# Substitutions in a helical minibinder against the protease Prp

Target, ribosomal processing cysteine protease Prp: MITVELRRNDNGNIVSFTMSGHADSGPHGHDLVCAGASAVSFGSVNAIAALCGVELDIEMEDEGGFLRCSVPNGLDDGAFEKVQLLLEGMLVALESIAEEYSSYIQVNDIIGR

Starting design, an 81-residue minibinder: SSPLERQLENMRRFVRRYFKSREEVEAFFEAAIQAELAMAKVAEALGDEEAAEKLEELAEEYEEMGEEMAEEIEEEEEEES

Co-folded model of the target and the binder:
Amino acid sequence: MITVELRRNDNGNIVSFTMSGHADSGPHGHDLVCAGASAVSFGSVNAIAALCGVELDIEMEDEGGFLRCSVPNGLDDGAFEKVQLLLEGMLVALESIAEEYSSYIQVNDIIGR
Amino acid sequence: SSPLERQLENMRRFVRRYFKSREEVEAFFEAAIQAELAMAKVAEALGDEEAAEKLEELAEEYEEMGEEMAEEIEEEEEEES
């Protein structure tokens, strides 16, 4: 099972997300859902870099099964708003995947912190 | 290096660590290409041609990365035979 957690601050803005679960030990069928979900996440991260010039903070475990992306501090309001729109688009895409593949992926939207 | 170059390197590292088969690597990059092209269509509809072009170029980069990484898996299998 893949778990996606989005963390929002008190204003409702996305400040980070994590994706966790084991893909290197699973059967071929469930690895493809992980491939799709992580591709949407990296596609969004890369779009943010290309369009906004903003590098999200990326953490990965060496053994796999964990990805964290965090919004850096100090963005001007215009850049921050664009980053939020792209991340909200990412969330919509991930929720659509989770609706179709609910036994393989879940999305938790956590408000406040 | 640029923010985009660093994020592309992170993506390459992620794919190498987490996906073990050619099928998985191809699925990852096919999904990533479709995500960028969908965003490019929205940018075009909003009249932001520069953003649309950048996202289309990113999708082309994914095609090249996907072919390269899938060939690396195939070459490793041939060396083991």

The site follows a target helix from D31 to L51, where small residues such as A35, A39, G43 and A47 surround the larger F42 and N46. It continues onto the neighboring strands and loops, from G53 to L67. The binder meets this surface with three helices. Every structure and outcome described here is a computational prediction, and none has been measured.

## L4F + N10I

Both substitutions lie in binder helix 1, where L4 rests against target A49 and A50, and N10 touches target I58. The mutant ranks far lower than the starting design, which remains the working design.

No reliable binding arrangement emerges. The phenyl ring may be too bulky at position 4, or the branched isoleucine may fit poorly at position 10, but their effects cannot be separated.

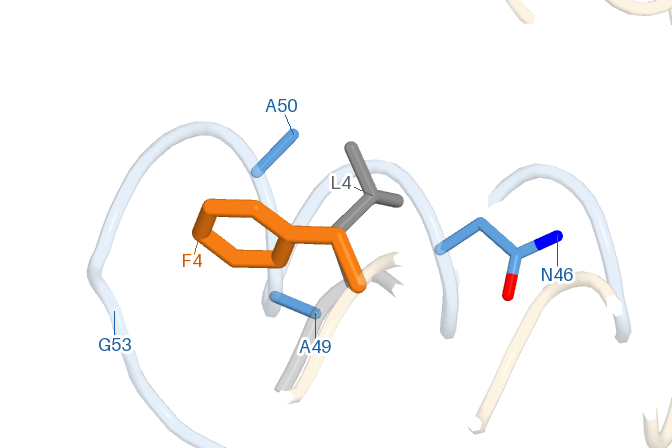
Binder L4F near target N46, A49, A50 and G53, with the old side chain in gray, the new one in orange and target residues in blue. Each close-up shows one of several predicted models, with close polar atoms joined by dashes; some don't hold up in repeat predictions, and the text doesn't count them.

## M39Y + Y62H

Binder M39, in helix 2, contacts target A47, while Y62, in helix 3, hydrogen-bonds to target N46. The pair gives a large predicted loss and is dropped.

H62 keeps the hydrogen bond and also lies against target N46. Y39 retains the contact with target A47, reaches L86 and hydrogen-bonds to S44. These apparently favorable contacts do not explain the loss.

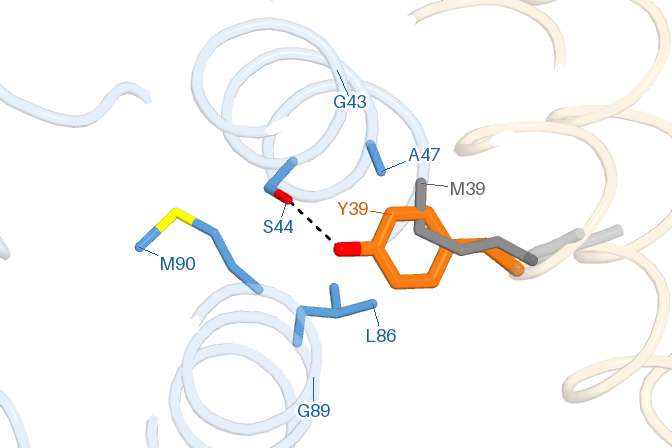
Binder M39Y with target G43, S44, A47 and L86.

## M11F + F28W

Binder M11, in helix 1, touches target F42, and F28, in helix 2, covers target A35, S38, A39 and F42. Predicted affinity is much lower for the mutant, so the working design stands.

The binder can no longer be placed with confidence. Both substitutions add bulk around the same target phenylalanine, which makes crowding a plausible cause.

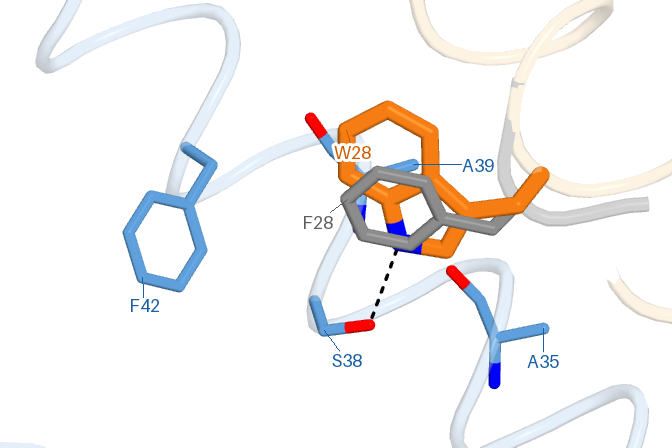
Binder F28W with target A35, S38, A39 and F42.

## F28E

Glutamate replaces the binder ring that spans target A35, S38, A39 and F42. The substitution is predicted to impair binding and is not kept.

E28 hydrogen-bonds to target S38, and the binder shifts. Its Y18, A31 and A35 pick up target G65, A35 and A39, respectively, while P3 leaves target G53 and E55, and L4 leaves target A49. A hydrogen bond probably cannot repay the cost of removing a broad nonpolar face and bringing a charge onto this patch.

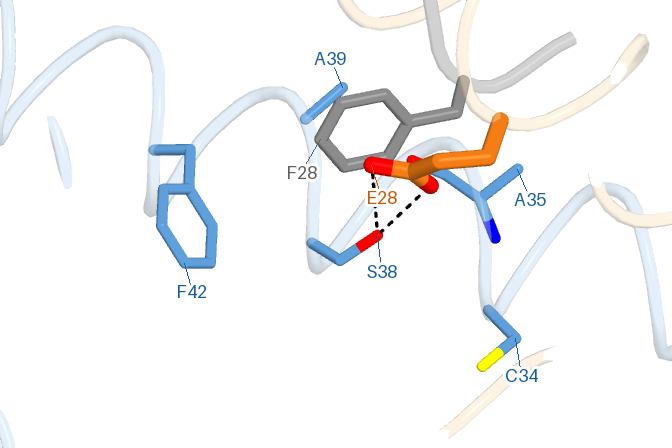
Binder F28E with target C34, A35, S38, A39 and F42.

## L4I

Binder L4, which sits on target A49 and A50, becomes its isomer isoleucine. This mutant ranks lower, and leucine stays.

I4 touches target N46 and A49 but not A50. Binder P3 loses target E55, although Y18 gains a hydrogen bond to the backbone of target G65. With size and hydrophobicity nearly unchanged, shape is the likely issue: branching next to the backbone may alter how this end of helix 1 settles.

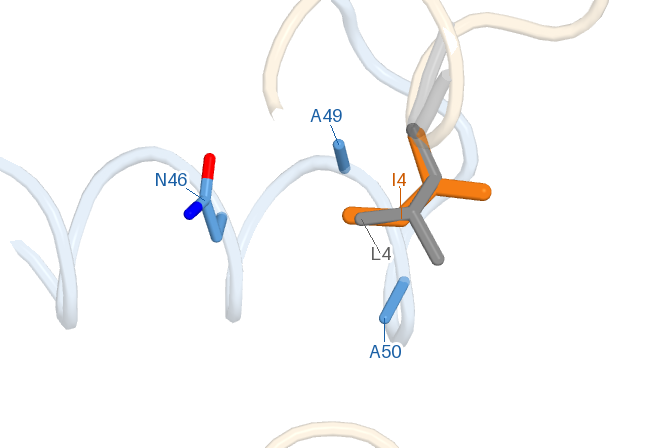
Binder L4I with target N46, A49 and A50.

## A31S + A32Q

These helix 2 alanines only graze the target, A31 at G36 and A39, and A32 at A39. The mutant is expected to be a much weaker binder and is set aside.

The prediction gives no dependable complex. The alanines may let the two helices approach closely, leaving little room for larger polar side chains, though either substitution could be responsible.

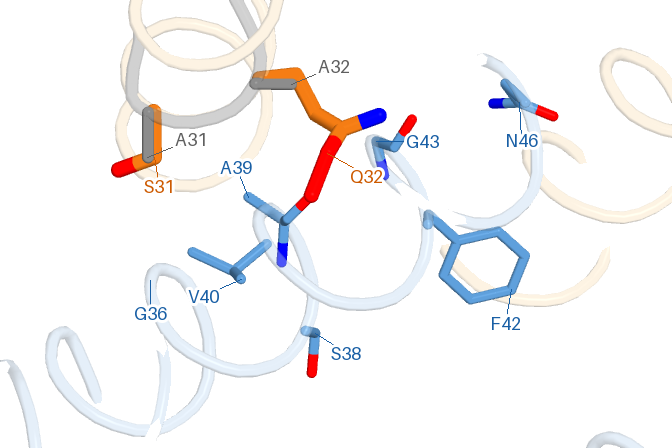
Binder A31S + A32Q with target G36, S38, A39, V40 and F42.

## M11Y

Tyrosine takes the place of binder M11, whose partner is target F42. The result is a large predicted loss, and methionine is retained.

This substitution alone leaves the binding mode uncertain. Methionine is slender and flexible, and a rigid ring with a polar tip probably cannot use the same space beside target F42. That makes M11F a reasonable suspect in the earlier pair too.

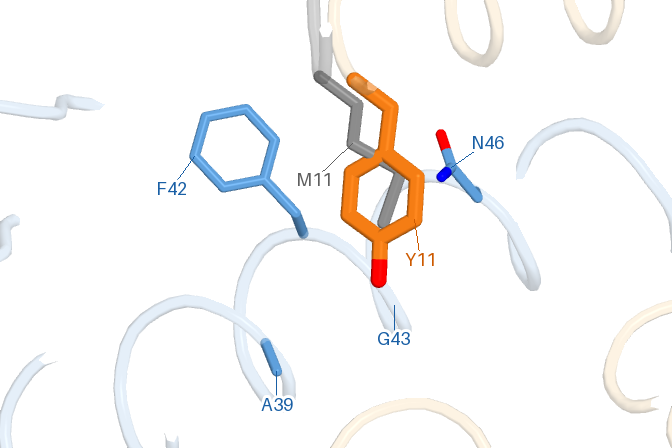
Binder M11Y with target A39, F42, G43 and N46.

## Y18F + F19M

Binder Y18, at the end of helix 1, hydrogen-bonds to the backbone of target E61 and F66 and touches G64. In the following loop, F19 contacts target C34 and A35. The pair is predicted to improve binding, and this mutant becomes the working design.

F18 gives up the hydrogen bonds and nestles against target M60 and F66, and binder F14 now reaches that F66 as well. M19 keeps the contact with target A35. Nonpolar packing on the target strands may be worth more than bonds from a hydroxyl that must shed water to make them, but the flexible M19 could also account for the gain.

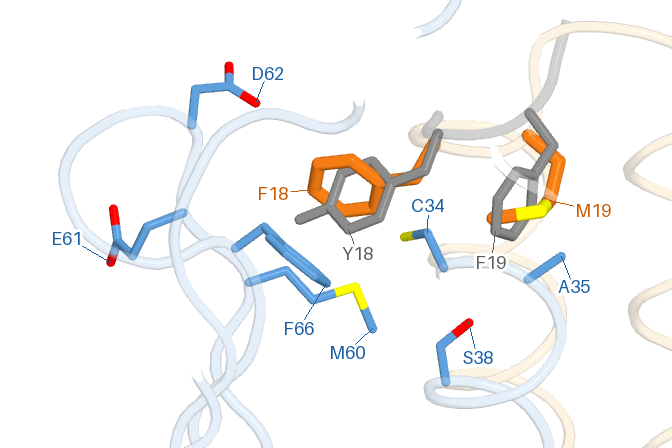
Binder Y18F + F19M with target C34, A35, M60, E61 and F66.

## L4F + F18Y

In the working design, L4 meets target N46, A49 and A50, and F18 meets target M60 and F66. Enlarging the first and restoring the hydroxyl on the second makes predicted affinity much lower. Neither substitution is carried forward.

There is no trustworthy interface to inspect. Both mutants containing L4F behave this way, which suggests that a ring fits poorly at position 4, although each includes a second substitution.

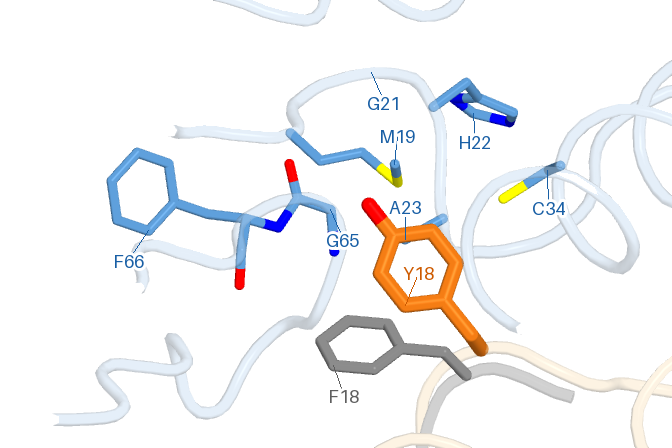
Binder F18Y with target H22, C34, G65 and F66.

## R17A

Binder R17, in helix 1, forms a salt bridge with target D62 and a hydrogen bond to the backbone of target M60. Trimming it to alanine brings a predicted gain, so R17A joins Y18F + F19M in the working design.

A17 only brushes the target loop from E61 to G64, while binder F18 gains target G64 and G65. Elsewhere, binder P3, L4 and F14 lose target G53, A50 and F66, respectively. Removing the long arginine may let the neighboring ring settle against the loop. An exposed salt bridge can also be worth little, because water competes for both charges.

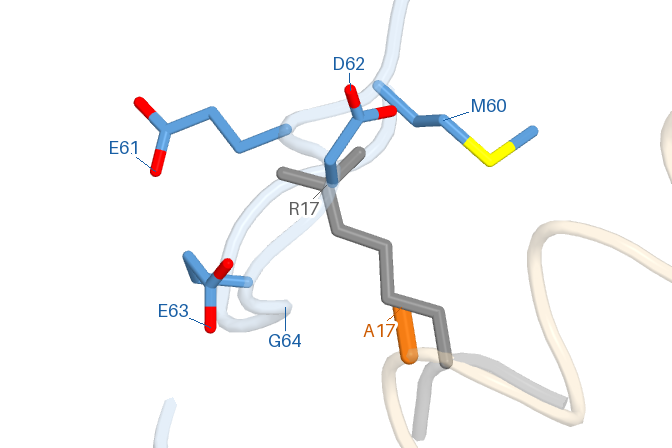
Binder R17A with target M60, E61, D62, E63 and G64.

## E9R + A35V

Neither binder E9, in helix 1, nor binder A35, in helix 2, has a consistent partner on the target. The mutant ranks far below the working design and is discarded.

R9 likewise finds no lasting partner, whereas V35 presses on target V40 and G43. Binder L4 loses target N46, and binder A51 loses target L51. Valine may act as a wedge between the helices, though the charge reversal at position 9 could also contribute.

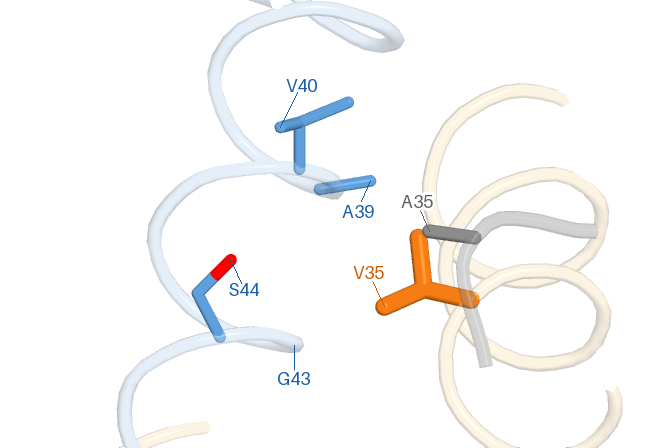
Binder A35V with target A39, V40, G43 and S44.

## L4M + M11I

Binder L4 now lies against target N46 and A49, and M11 still touches target F42. Exchanging both for other nonpolar residues is predicted to impair binding severely, leaving the working design unchanged.

The mutant has no well-defined placement on the target. Hydrophobicity alone appears insufficient for this pair of positions, and side-chain length or branching probably matters at one or both.

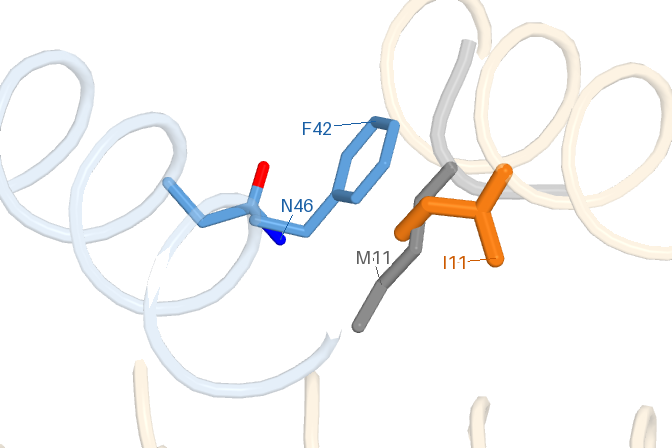
Binder M11I with target F42 and N46.

## F18Y + E24L

Binder F18 contacts target G64, G65 and F66. In helix 2, E24 touches target D31, bringing two negative charges close together. This mutant is expected to be a far weaker binder and is not adopted.

Y18 touches target H22 and G64 and hydrogen-bonds to the backbone of F66, while L24 contacts target D31 and L32. Binder F14 gains target H22, and binder A51 loses target L51. The new hydrogen bond and the removal of a like charge both look helpful, so the contacts offer no clear explanation.

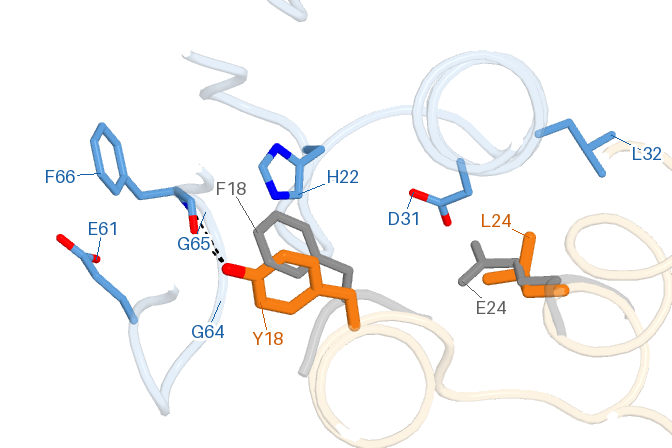
Binder F18Y + E24L with target H22, D31, L32, G64 and F66.

## L4D + M11Q

Polar side chains replace binder L4, beside target N46 and A49, and M11, beside target F42. A large predicted loss follows, and both original residues stay.

The modelled complex is too uncertain to assign contacts. Burying a carboxylate or an amide without suitable partners is costly, and helix 1 probably depends on nonpolar packing at one or both positions.

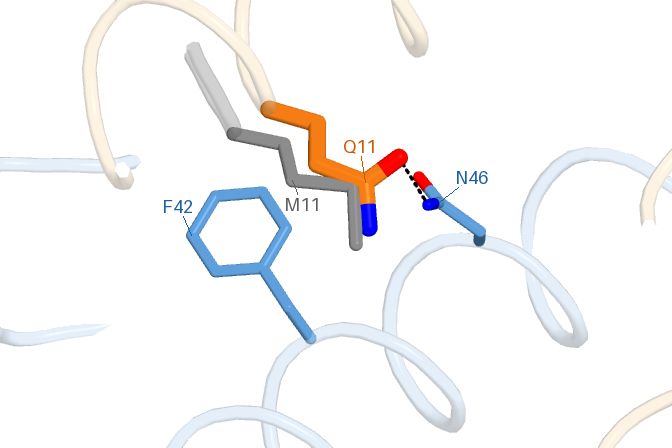
Binder M11Q with target F42 and N46.

## E23A + E36N

Both glutamates belong to binder helix 2. In the working design, E23 makes no persistent contact, while E36 lies over target G43. Predicted affinity is lower, so the glutamates are kept.

A23 skims target L32, and N36 has no regular partner. Binder L4 and N10 gain target A50 and F42, respectively, but in helix 3, A51 loses target L51 and L55 loses target A47. Asparagine may be too short to cover target G43, although E23A could share the responsibility.

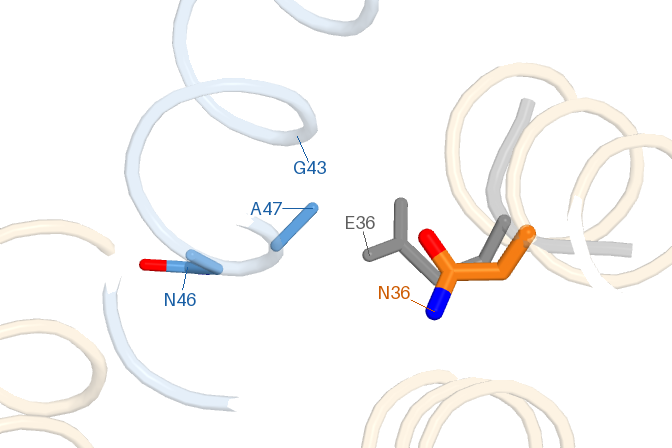
Binder E36N with target G43, N46 and A47.

## M19W

Binder M19, the loop residue resting on target A35, becomes tryptophan. The mutant ranks lower and is not carried forward.

W19 reaches target C34 as well as A35, and binder P3 and N10 gain target G53 and M60, respectively. However, binder F18 loses target F66, and F28 loses target A35. The large indole seems to make its contacts at the expense of nearby aromatic residues.

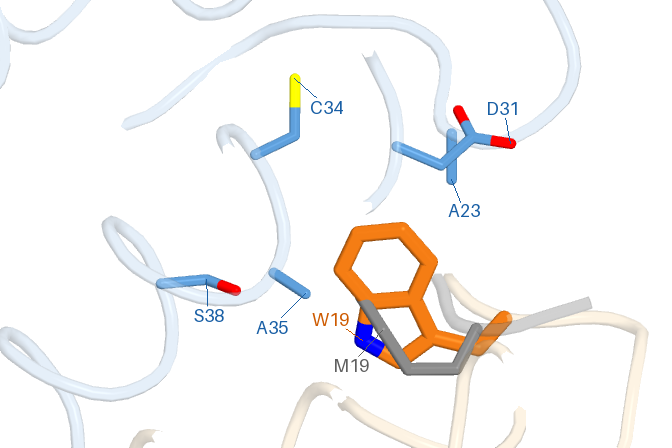
Binder M19W with target A23, D31, C34, A35 and S38.

## E24L

Here leucine alone replaces binder E24, the glutamate next to target D31, while F18 stays in place. The substitution is predicted to impair binding greatly, and the working design keeps E24.

L24 touches target D31 and L32, and binder N10 gains target M60. Meanwhile, binder F14, F18 and A51 lose target L67, F66 and L51, respectively. Leucine may shield the target aspartate from water or pull the binder away from its other contacts. Because E24L is enough for a large predicted loss, the result for F18Y + E24L says little about tyrosine.

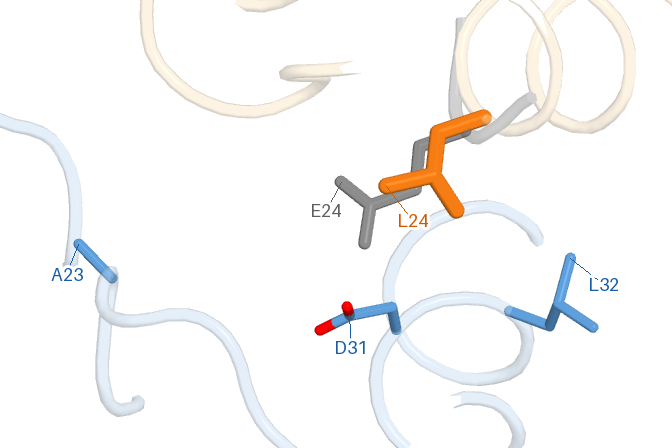
Binder E24L with target A23, D31 and L32.

## The final design

The best design overall carries R17A + Y18F + F19M. It ranks far higher than the starting design, and its interface is predicted with confidence.

Final sequence: SSPLERQLENMRRFVRAFMKSREEVEAFFEAAIQAELAMAKVAEALGDEEAAEKLEELAEEYEEMGEEMAEEIEEEEEEES

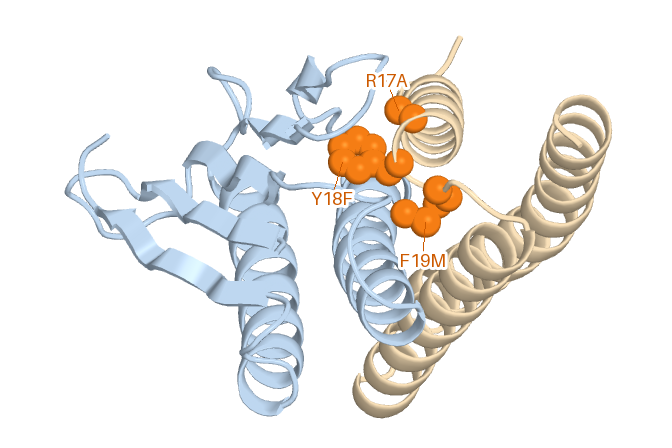
The whole final complex, with the target in pale blue, the binder in pale orange and the side chains of R17A + Y18F + F19M as orange spheres.

## What this target wants from a binder

The predictions favor closely fitted nonpolar side chains along the target helix. Binder L4 suits target N46 and A49, where even isoleucine ranks lower. Flexible M11 suits target F42, and F28 supplies a flat face for target A35, S38 and A39. Binder helix 3 extends this surface, with L55 on target A47 and L51, and Y62 hydrogen-bonded to target N46.

Toward the target strands and the G64 loop, the favored combination is a small residue at binder position 17, phenylalanine at 18 and methionine at 19, the last resting on target A35. Binder F14 bridges the target helix and strands. Binder R6 and R13 form salt bridges with target E55 and D62, and Q7 hydrogen-bonds to the backbone of target L56, though no mutant tests these residues, F14 or L55.

The predictions disfavor tyrosine at binder position 11, tryptophan at 19, glutamate at 28 and leucine at 24, even though that leucine removes an apparent charge repulsion. Paired substitutions suggest, less firmly, avoiding a ring or a charge at position 4, keeping alanine at 31, 32 and 35, and retaining E36, M39 and Y62. Across this site, preserving the fit of the whole interface appears to matter more than adding a local contact or hydrogen bond.